# Shaping a nanobody against a flagellar basal-body/hook protein

The surface covered by this nanobody was mostly helical, a stretch of leucine, isoleucine, valine and methionine side chains mixed with glutamates, lysines and glutamines, along with a few loop residues. It belonged to a flagellar basal-body/hook protein C-terminal domain-containing protein from Alphaproteobacteria.

Target sequence: MKIVTTALSGLMANQQRLETSAQNIVNANSTGNRDTVFQPQRTVLSPAPNGSGVVALTSPVSPASFPAFQPDSPNADEAGLVETPNVSLIGEIVEMKSAEASYKASLRLLETAQDLSEQLLDTGDRDERG

Starting nanobody (VHH): EVQLVESGGGVVQPGGSLRLSCAASGFTISSYFMYWYRQAAGIERELIASISDSGIILYVDSVKGRFTISRDNSENTMYLQMNSLRAEDTGLYYCASLDTDLADLANAELYWGQGTLVTVSS

Predicted complex (target, then binder):
């Protein structure tokens, strides 16, 4: 029971990490002004308050954006500056690969727990015979 | 040269279905993270679904149970099956790919298709 709950929490939490990273990536090369620029998010994992598994905590990245010199941009201000999101594509790729590895580990844990439960409840092995 | 070409968009009534295709060339889709995004007018691009290079599939909550992502490696094509369509699903649907080769992260790029328009009208 605790093993299944822990595995499910890991799947959900790491799915949130993957979603957050995918959303940051799609907007990494966008530009805007301070009112319109994409606000990137960061998801971190924390131990669940009930002691079983993890929870995902998602919060805005600070600073949200940096000025960049792009005087030909329609988003440029009088000084030729736009706002670009504070997103590192390299950092997001590393985050996605890490989140995927953790997701797979939780999935294997869930599959192992389910297999064990089936063996304990099964009063006879099933072999399929043609 | 990397290219992504979406197709399958069209006009459909609410409750209807469409199947989108994303044909890729210049890379092998099973080696990349592949995404479906959509964009309605005046809104940022919204992640819809993804499939990782190892086959992990992700859907956002708004489409779970209605949309199914898949890929056909022999045709180098990704699909999005969209069922039970709603007016809020109207938008331009893009596929995207990301080379996540850790050996060459400095050259990582996100590639986009041109998009295919989906209109759900009553």
């Amino acid at each position: 029971m605790k093993i299944v709950t822990t595995a499910l929490s890991g799947l959900m939490a790491n799915q949130q990490r993957l979603e957050t990273s995918a959303q940051n990536i799609v907007n990494a090369n966008s530009t805007g002004n301070r009112d319109t620029v994409f606000q990137p998010q960061r998801t971190v994992l924390s131990p669940a308050p009930n002691g079983s598994g993890v929870v995902a905590l998602t919060s805005p990245v600070s600073p949200a954006s940096f000025p960049a010199f792009q005087p030909d941009s329609p988003n440029a201000d009088e000084a030729g500056l736009v706002e670009t999101p504070n997103v590192s594509l390299i950092g997001e790729i590393v985050e996605m690969k890490s989140a995927e590895a953790s997701y797979k580990a939780s999935l294997r844990l869930l599959e192992t727990a389910q297999d064990l439960s089936e063996q304990l409840l099964d009063t006879g092995d099933r072999d399929e015979r043609g | 040269e990397v290219q992504l070409v979406e197709s399958g968009g069209g006009v459909v009534q609410p409750g209807g279905s469409l199947r989108l295709s994303c044909a890729a060339s210049g890379f092998t889709i099973s080696s990349y993270f592949m995404y479906w995004y959509r964009q309605a007018a005046g809104i940022e691009r919204e992640l819809i679904a993804s499939i990782s290079d190892s086959g992990i599939i992700l859907y956002v909550d708004s489409v779970k149970g209605r949309f199914t992502i898949s890929r056909d490696n022999s045709e180098n094509t990704m699909y999005l099956q969209m069922n039970s369509l709603r007016a809020e699903d109207t938008g331009l649907y893009y596929c995207a790919s990301l080379d996540t080769d850790l050996a060459d992260l400095a050259n990582a790029e996100l590639y986009w298709g041109q998009g295919t328009l989906v209109t759900v009208s009553s």

Every structure and every effect on binding described here was computed rather than measured. Residues are numbered sequentially along each chain, not by an antibody scheme. Each step made replacements in the parent, meaning the best design up to that point.

Step 1. I56Q/L105F changed two hydrophobic binder residues: Ile56 in CDR2, which lay against target Glu100, Tyr103 and Lys104, and Leu105 in CDR3, which met target Ile90 and Ile93. Predicted affinity fell sharply, and the pair was dropped. The variant could not be placed on the target with confidence. Glutamine may have given up useful nonpolar contact, or phenylalanine may have been too bulky.

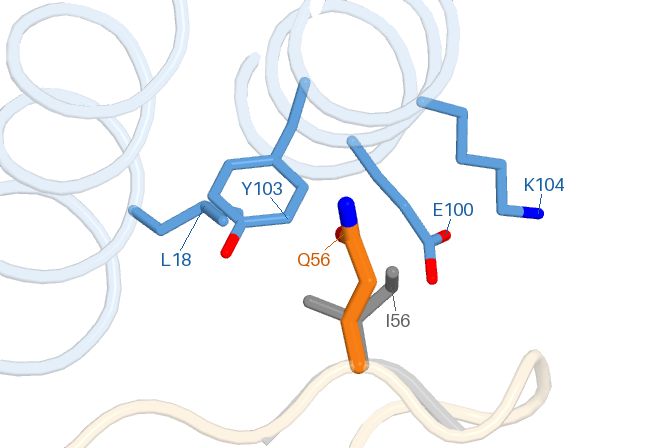
I56Q, with the variant overlaid on the parent's pose, showing the old side chain in gray, the new one in orange, and target Leu18, Glu100, Tyr103 and Lys104 in blue. Here and below, any dashes link polar atoms that lie close in one sampled model; the discussion ignores those that don't recur across predictions.

Step 2. Y59H replaced a CDR2 tyrosine that only grazed target Gln15 and Glu19. The variant scored level with the parent and was not kept. The histidine made no consistent target contact, suggesting that this side chain contributed little.

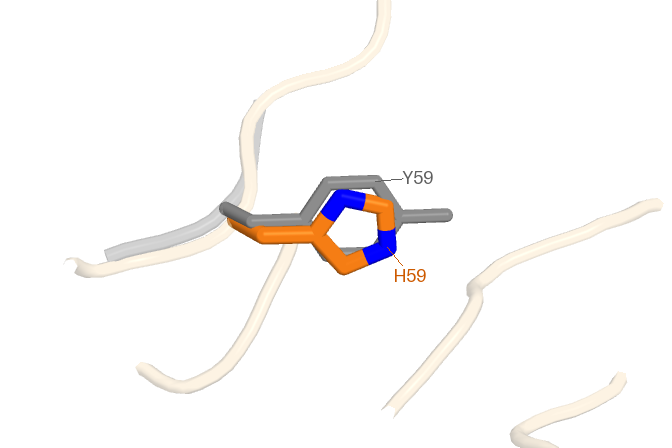
Y59H, with no target residue near enough to be drawn.

Step 3. D99N/E109R removed two negative charges from CDR3 and added a positive one. Binder Asp99 had brushed target Ile93, and binder Glu109 had brushed target Leu89. Predicted affinity hardly moved, so the parent stayed. Both new residues kept the same marginal contacts, probably too peripheral for their charge to matter.

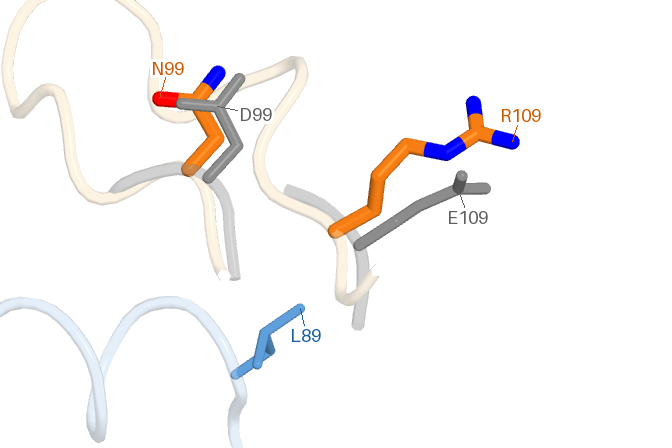
D99N/E109R, shown with target Leu89.

Step 4. Y35L/L58Y altered binder Tyr35 in CDR1, which rested on target Ala22, and binder Leu58 in CDR2, which contacted target Gln15, Leu18 and Glu19. The result scored far below the parent and was discarded. No reliable binding arrangement emerged. Losing a ring at one site could have left a gap, while adding one at the other could have caused crowding.

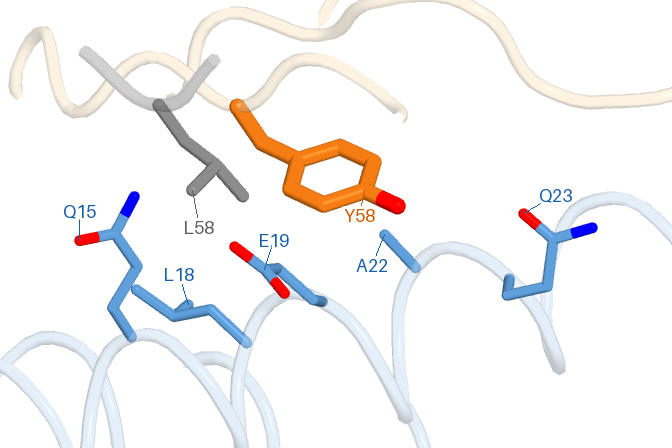
L58Y, shown with target Gln15, Leu18, Glu19, Ala22 and Gln23.

Step 5. S52H/E109G replaced the CDR2 serine that hydrogen-bonded to target Glu100, along with the binder glutamate near target Leu89. Predicted affinity fell, and neither replacement was kept. The histidine reached target Leu18 but lacked the hydrogen bond, while the glycine had no steady contact. Binder Leu58 and Leu105 each lost some packing, though binder Leu98 and Leu102 gained some. A rigid, polar ring may have fitted poorly at position 52, but the glycine could also have contributed.

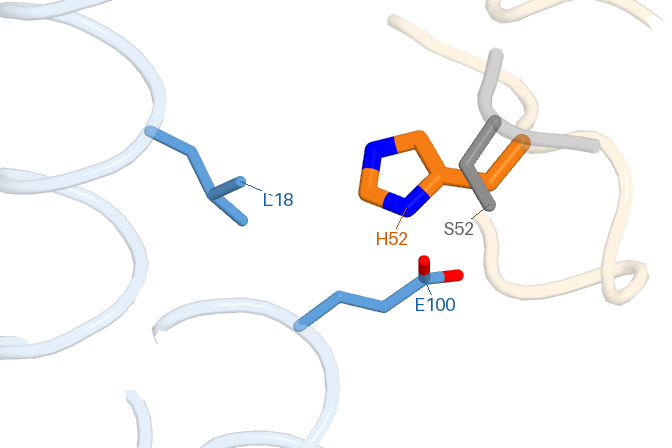
S52H, shown with target Leu18 and Glu100.

Step 6. F33Y/E109R added a hydroxyl to binder Phe33 in CDR1, which sat against target Met96 and Lys97, and again put arginine near target Leu89. This design scored above the parent and took its place. Binder Tyr33 kept the methionine contact and hydrogen-bonded to target Glu100, while the arginine remained peripheral. Tyrosine was the likelier contributor, since it could serve nonpolar and charged neighbors at once, although it was not tested alone.

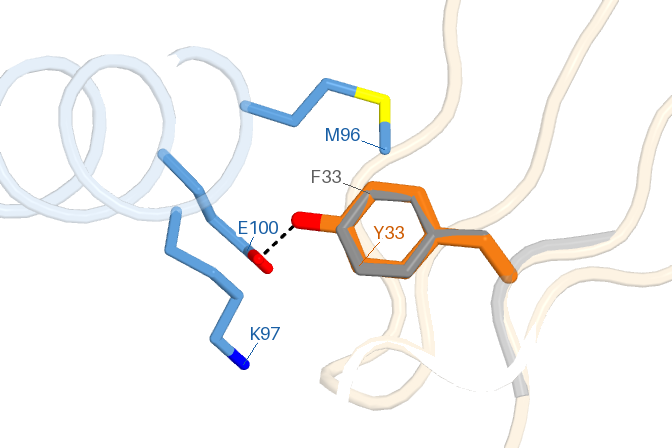
F33Y, shown with target Met96, Lys97 and Glu100.

Step 7. L98I moved the branch point of a CDR3 side chain that lay against target Ile25 and Ile93. Predicted affinity was essentially unchanged, and the parent was retained. The isoleucine met target Leu89 and Ile93, apparently trading one hydrophobic contact for a comparable one.

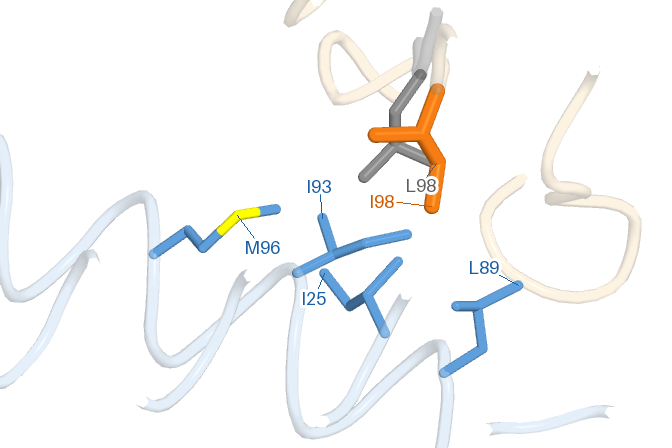
L98I, shown with target Ile25, Leu89, Ile93 and Met96.

Step 8. S52L/L98I combined that same CDR3 replacement with a change to binder Ser52, a hydrogen-bond partner of target Glu100. Predicted affinity rose, and both were carried forward. Binder Leu52 settled against target Leu18 and Glu100, and binder Ile98 against target Ile25, Leu89 and Ile93. Among nearby shifts, the backbone of binder Tyr59 gained a hydrogen bond to target Gln15, while binder Ser54 lost one to target Lys104. Because L98I alone had been neutral, the gain pointed to Leu52, by itself or in combination. Leucine probably suited the nonpolar surface at target Leu18 better than serine or histidine.

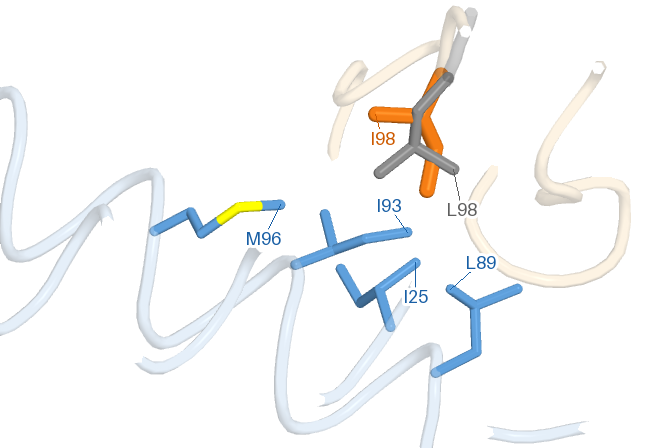
The L98I part of S52L/L98I, shown with target Ile25, Leu89, Ile93 and Met96.

Step 9. S54M/L110I changed binder Ser54, which hydrogen-bonded to target Glu100, and binder Leu110, which leaned on target Ile25. The pair scored far below the parent and was dropped. The methionine lay against target Glu100 and Lys104 without the hydrogen bond, and the isoleucine touched target Ile25 and Leu89. Binder Tyr37, Leu47 and Leu58 also lost contacts, so the new shapes may have disturbed the wider fit.

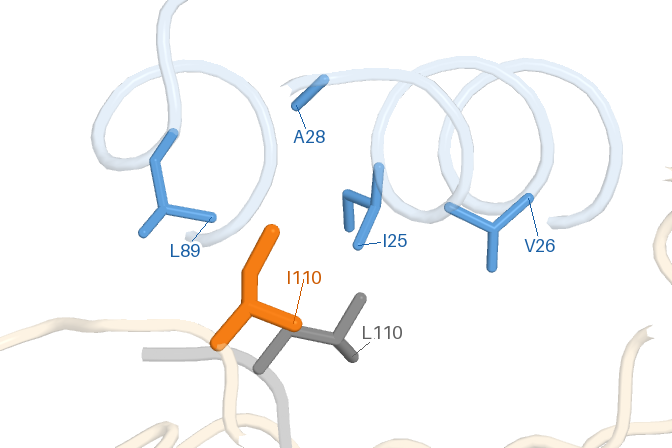
L110I, shown with target Ile25, Val26, Ala28 and Leu89.

Step 10. S54G/T100S trimmed the same CDR2 serine and binder Thr100 in CDR3, which contacted target Ile93 and Lys97. Predicted affinity held steady, and the parent stayed. The glycine lost the hydrogen bond to target Glu100, while the backbone of binder Ser100 made one to target Lys97. Binder Tyr35 gained packing on target Ile25, Val26 and Met96, but binder Tyr33, Tyr37 and Arg45 lost contacts. These gains and losses may have cancelled.

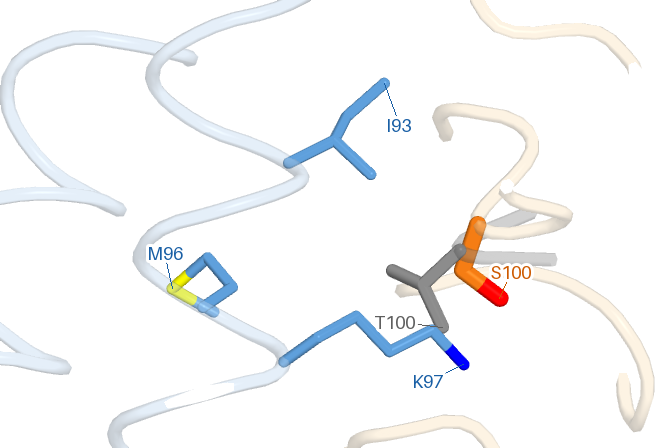
T100S, shown with target Ile93, Met96 and Lys97.

Step 11. R109K exchanged one positive residue for another where the binder skimmed target Leu89. It scored on a par with the parent and was not adopted. Lysine made equally little contact, again suggesting a tolerant position.

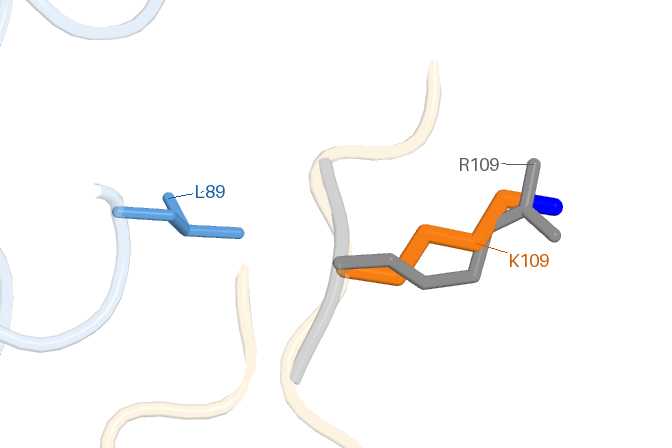
R109K, shown with target Leu89.

Step 12. T100P put proline in place of the CDR3 threonine resting on target Ile93 and Lys97. Predicted affinity rose, making this the new parent. The proline itself only grazed those residues. Binder Tyr35 gained contacts with target Ile25, Val26 and Met96, while binder Tyr33 lost some packing and binder Tyr37 lost a hydrogen bond. Similar shifts had brought no benefit in step 10, so contacts alone did not explain the result. Proline restricts the backbone and may have held CDR3 in a favorable shape.

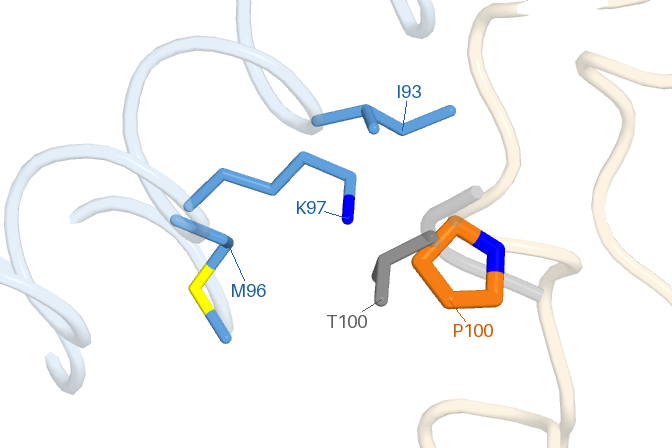
T100P, shown with target Ile93, Met96 and Lys97.

Step 13. I56L reshaped the CDR2 side chain lying against target Tyr103 and Lys104. The variant scored about even with the parent, which was kept. The leucine contacted target Glu100 and Tyr103, and seemed an adequate hydrophobic substitute. Binder Tyr33 lost its hydrogen bond to target Glu100 and binder Tyr35 its contact with target Met96, suggesting that neither interaction was indispensable.

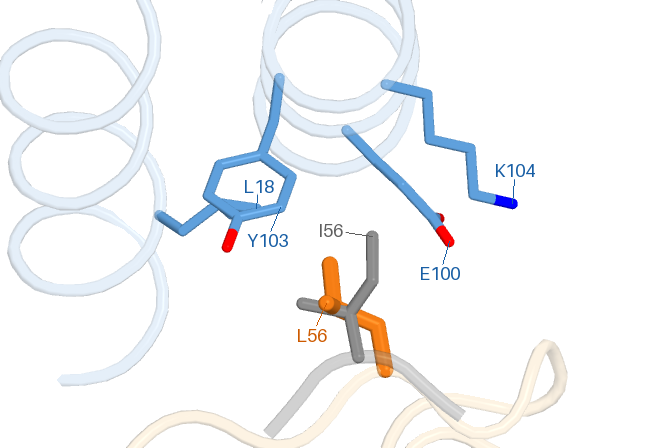
I56L, shown with target Leu18, Glu100, Tyr103 and Lys104.

Step 14. D53L/P100N replaced binder Asp53, which sat near the like charge of target Glu100, and binder Pro100, which lightly touched target Ile93 and Lys97. Predicted affinity fell, and the pair was rejected. The leucine's backbone hydrogen-bonded to target Glu100 and the asparagine's to target Lys97. However, binder Tyr35 lost packing on target Ile25 and Val26, and binder Arg45 lost its hydrogen bond to target Asn29. Giving up proline's rigidity may have outweighed any relief of charge repulsion, though the two effects were not separated.

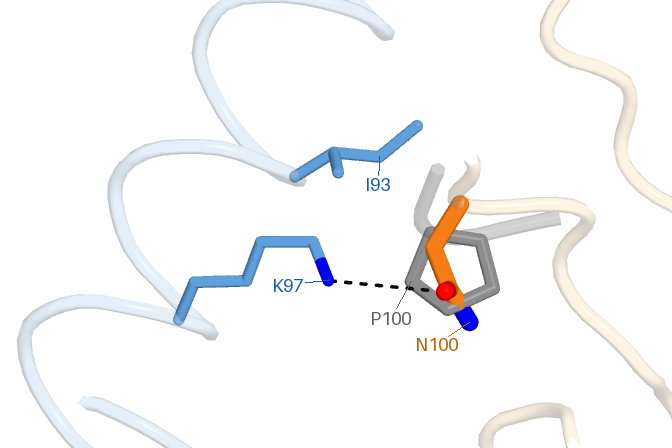
P100N, shown with target Ile93 and Lys97.

Step 15. Y33F/I98R removed the hydroxyl of binder Tyr33, which contacted target Met96 and Glu100, and put a charge in place of binder Ile98, which met target Leu89 and Ile93. This variant scored far below the parent and was set aside. It had no dependable modelled position on the target. Since phenylalanine had been tolerated in the starting design, the likelier problem was a long, charged arginine in a hydrophobic patch.

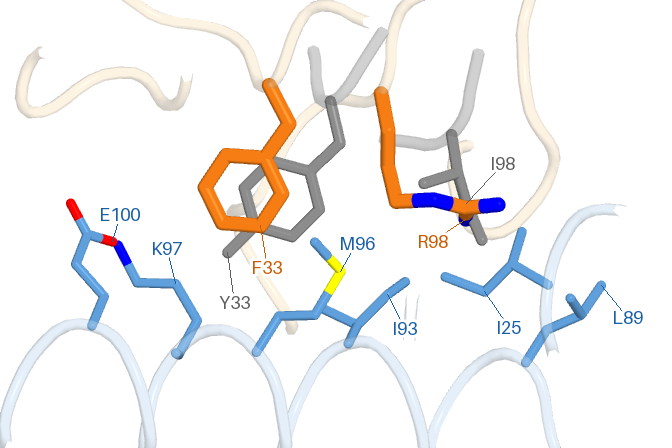
Y33F/I98R, shown with target Ile25, Leu89, Ile93, Met96, Lys97 and Glu100.

The best design overall came from step 12 and carried F33Y/S52L/L98I/T100P/E109R. It scored far above the starting nanobody, with a confidently predicted interface.

Final sequence: EVQLVESGGGVVQPGGSLRLSCAASGFTISSYYMYWYRQAAGIERELIASILDSGIILYVDSVKGRFTISRDNSENTMYLQMNSLRAEDTGLYYCASIDPDLADLANARLYWGQGTLVTVSS

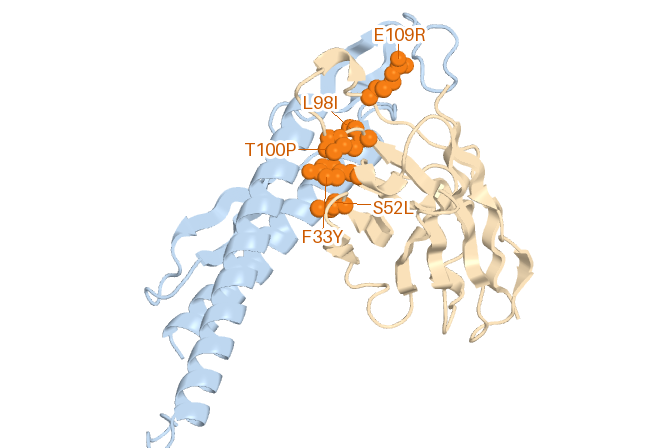
The whole final complex, with the target in pale blue, the binder in pale orange and the side chains that differ from the start as orange spheres.

Against this target, the predictions favored broad hydrophobic coverage of the helices. Binder Leu52 covered target Leu18 and Met96, with binder Leu58 also reaching target Leu18. Either leucine or isoleucine served at binder position 56, against target Tyr103, and at position 98, against target Ile93. Binder Tyr35, Leu47 and Leu110 gathered around target Val26, binder Leu105 met target Ile90, and framework Arg45 added hydrogen bonds to target Gln23, Asn27 and Asn29.

The predictions also favored tyrosine at binder position 33, beside target Met96 and Glu100, a small residue at binder position 54, and proline at binder position 100. Binder side chains 59, 99 and 109 appeared to matter little. The replacements to avoid, each seen only as part of a pair, were arginine at 98, glutamine at 56, histidine at 52, leucine at 35 or 53, and bulkier residues at 54, 58 or 105.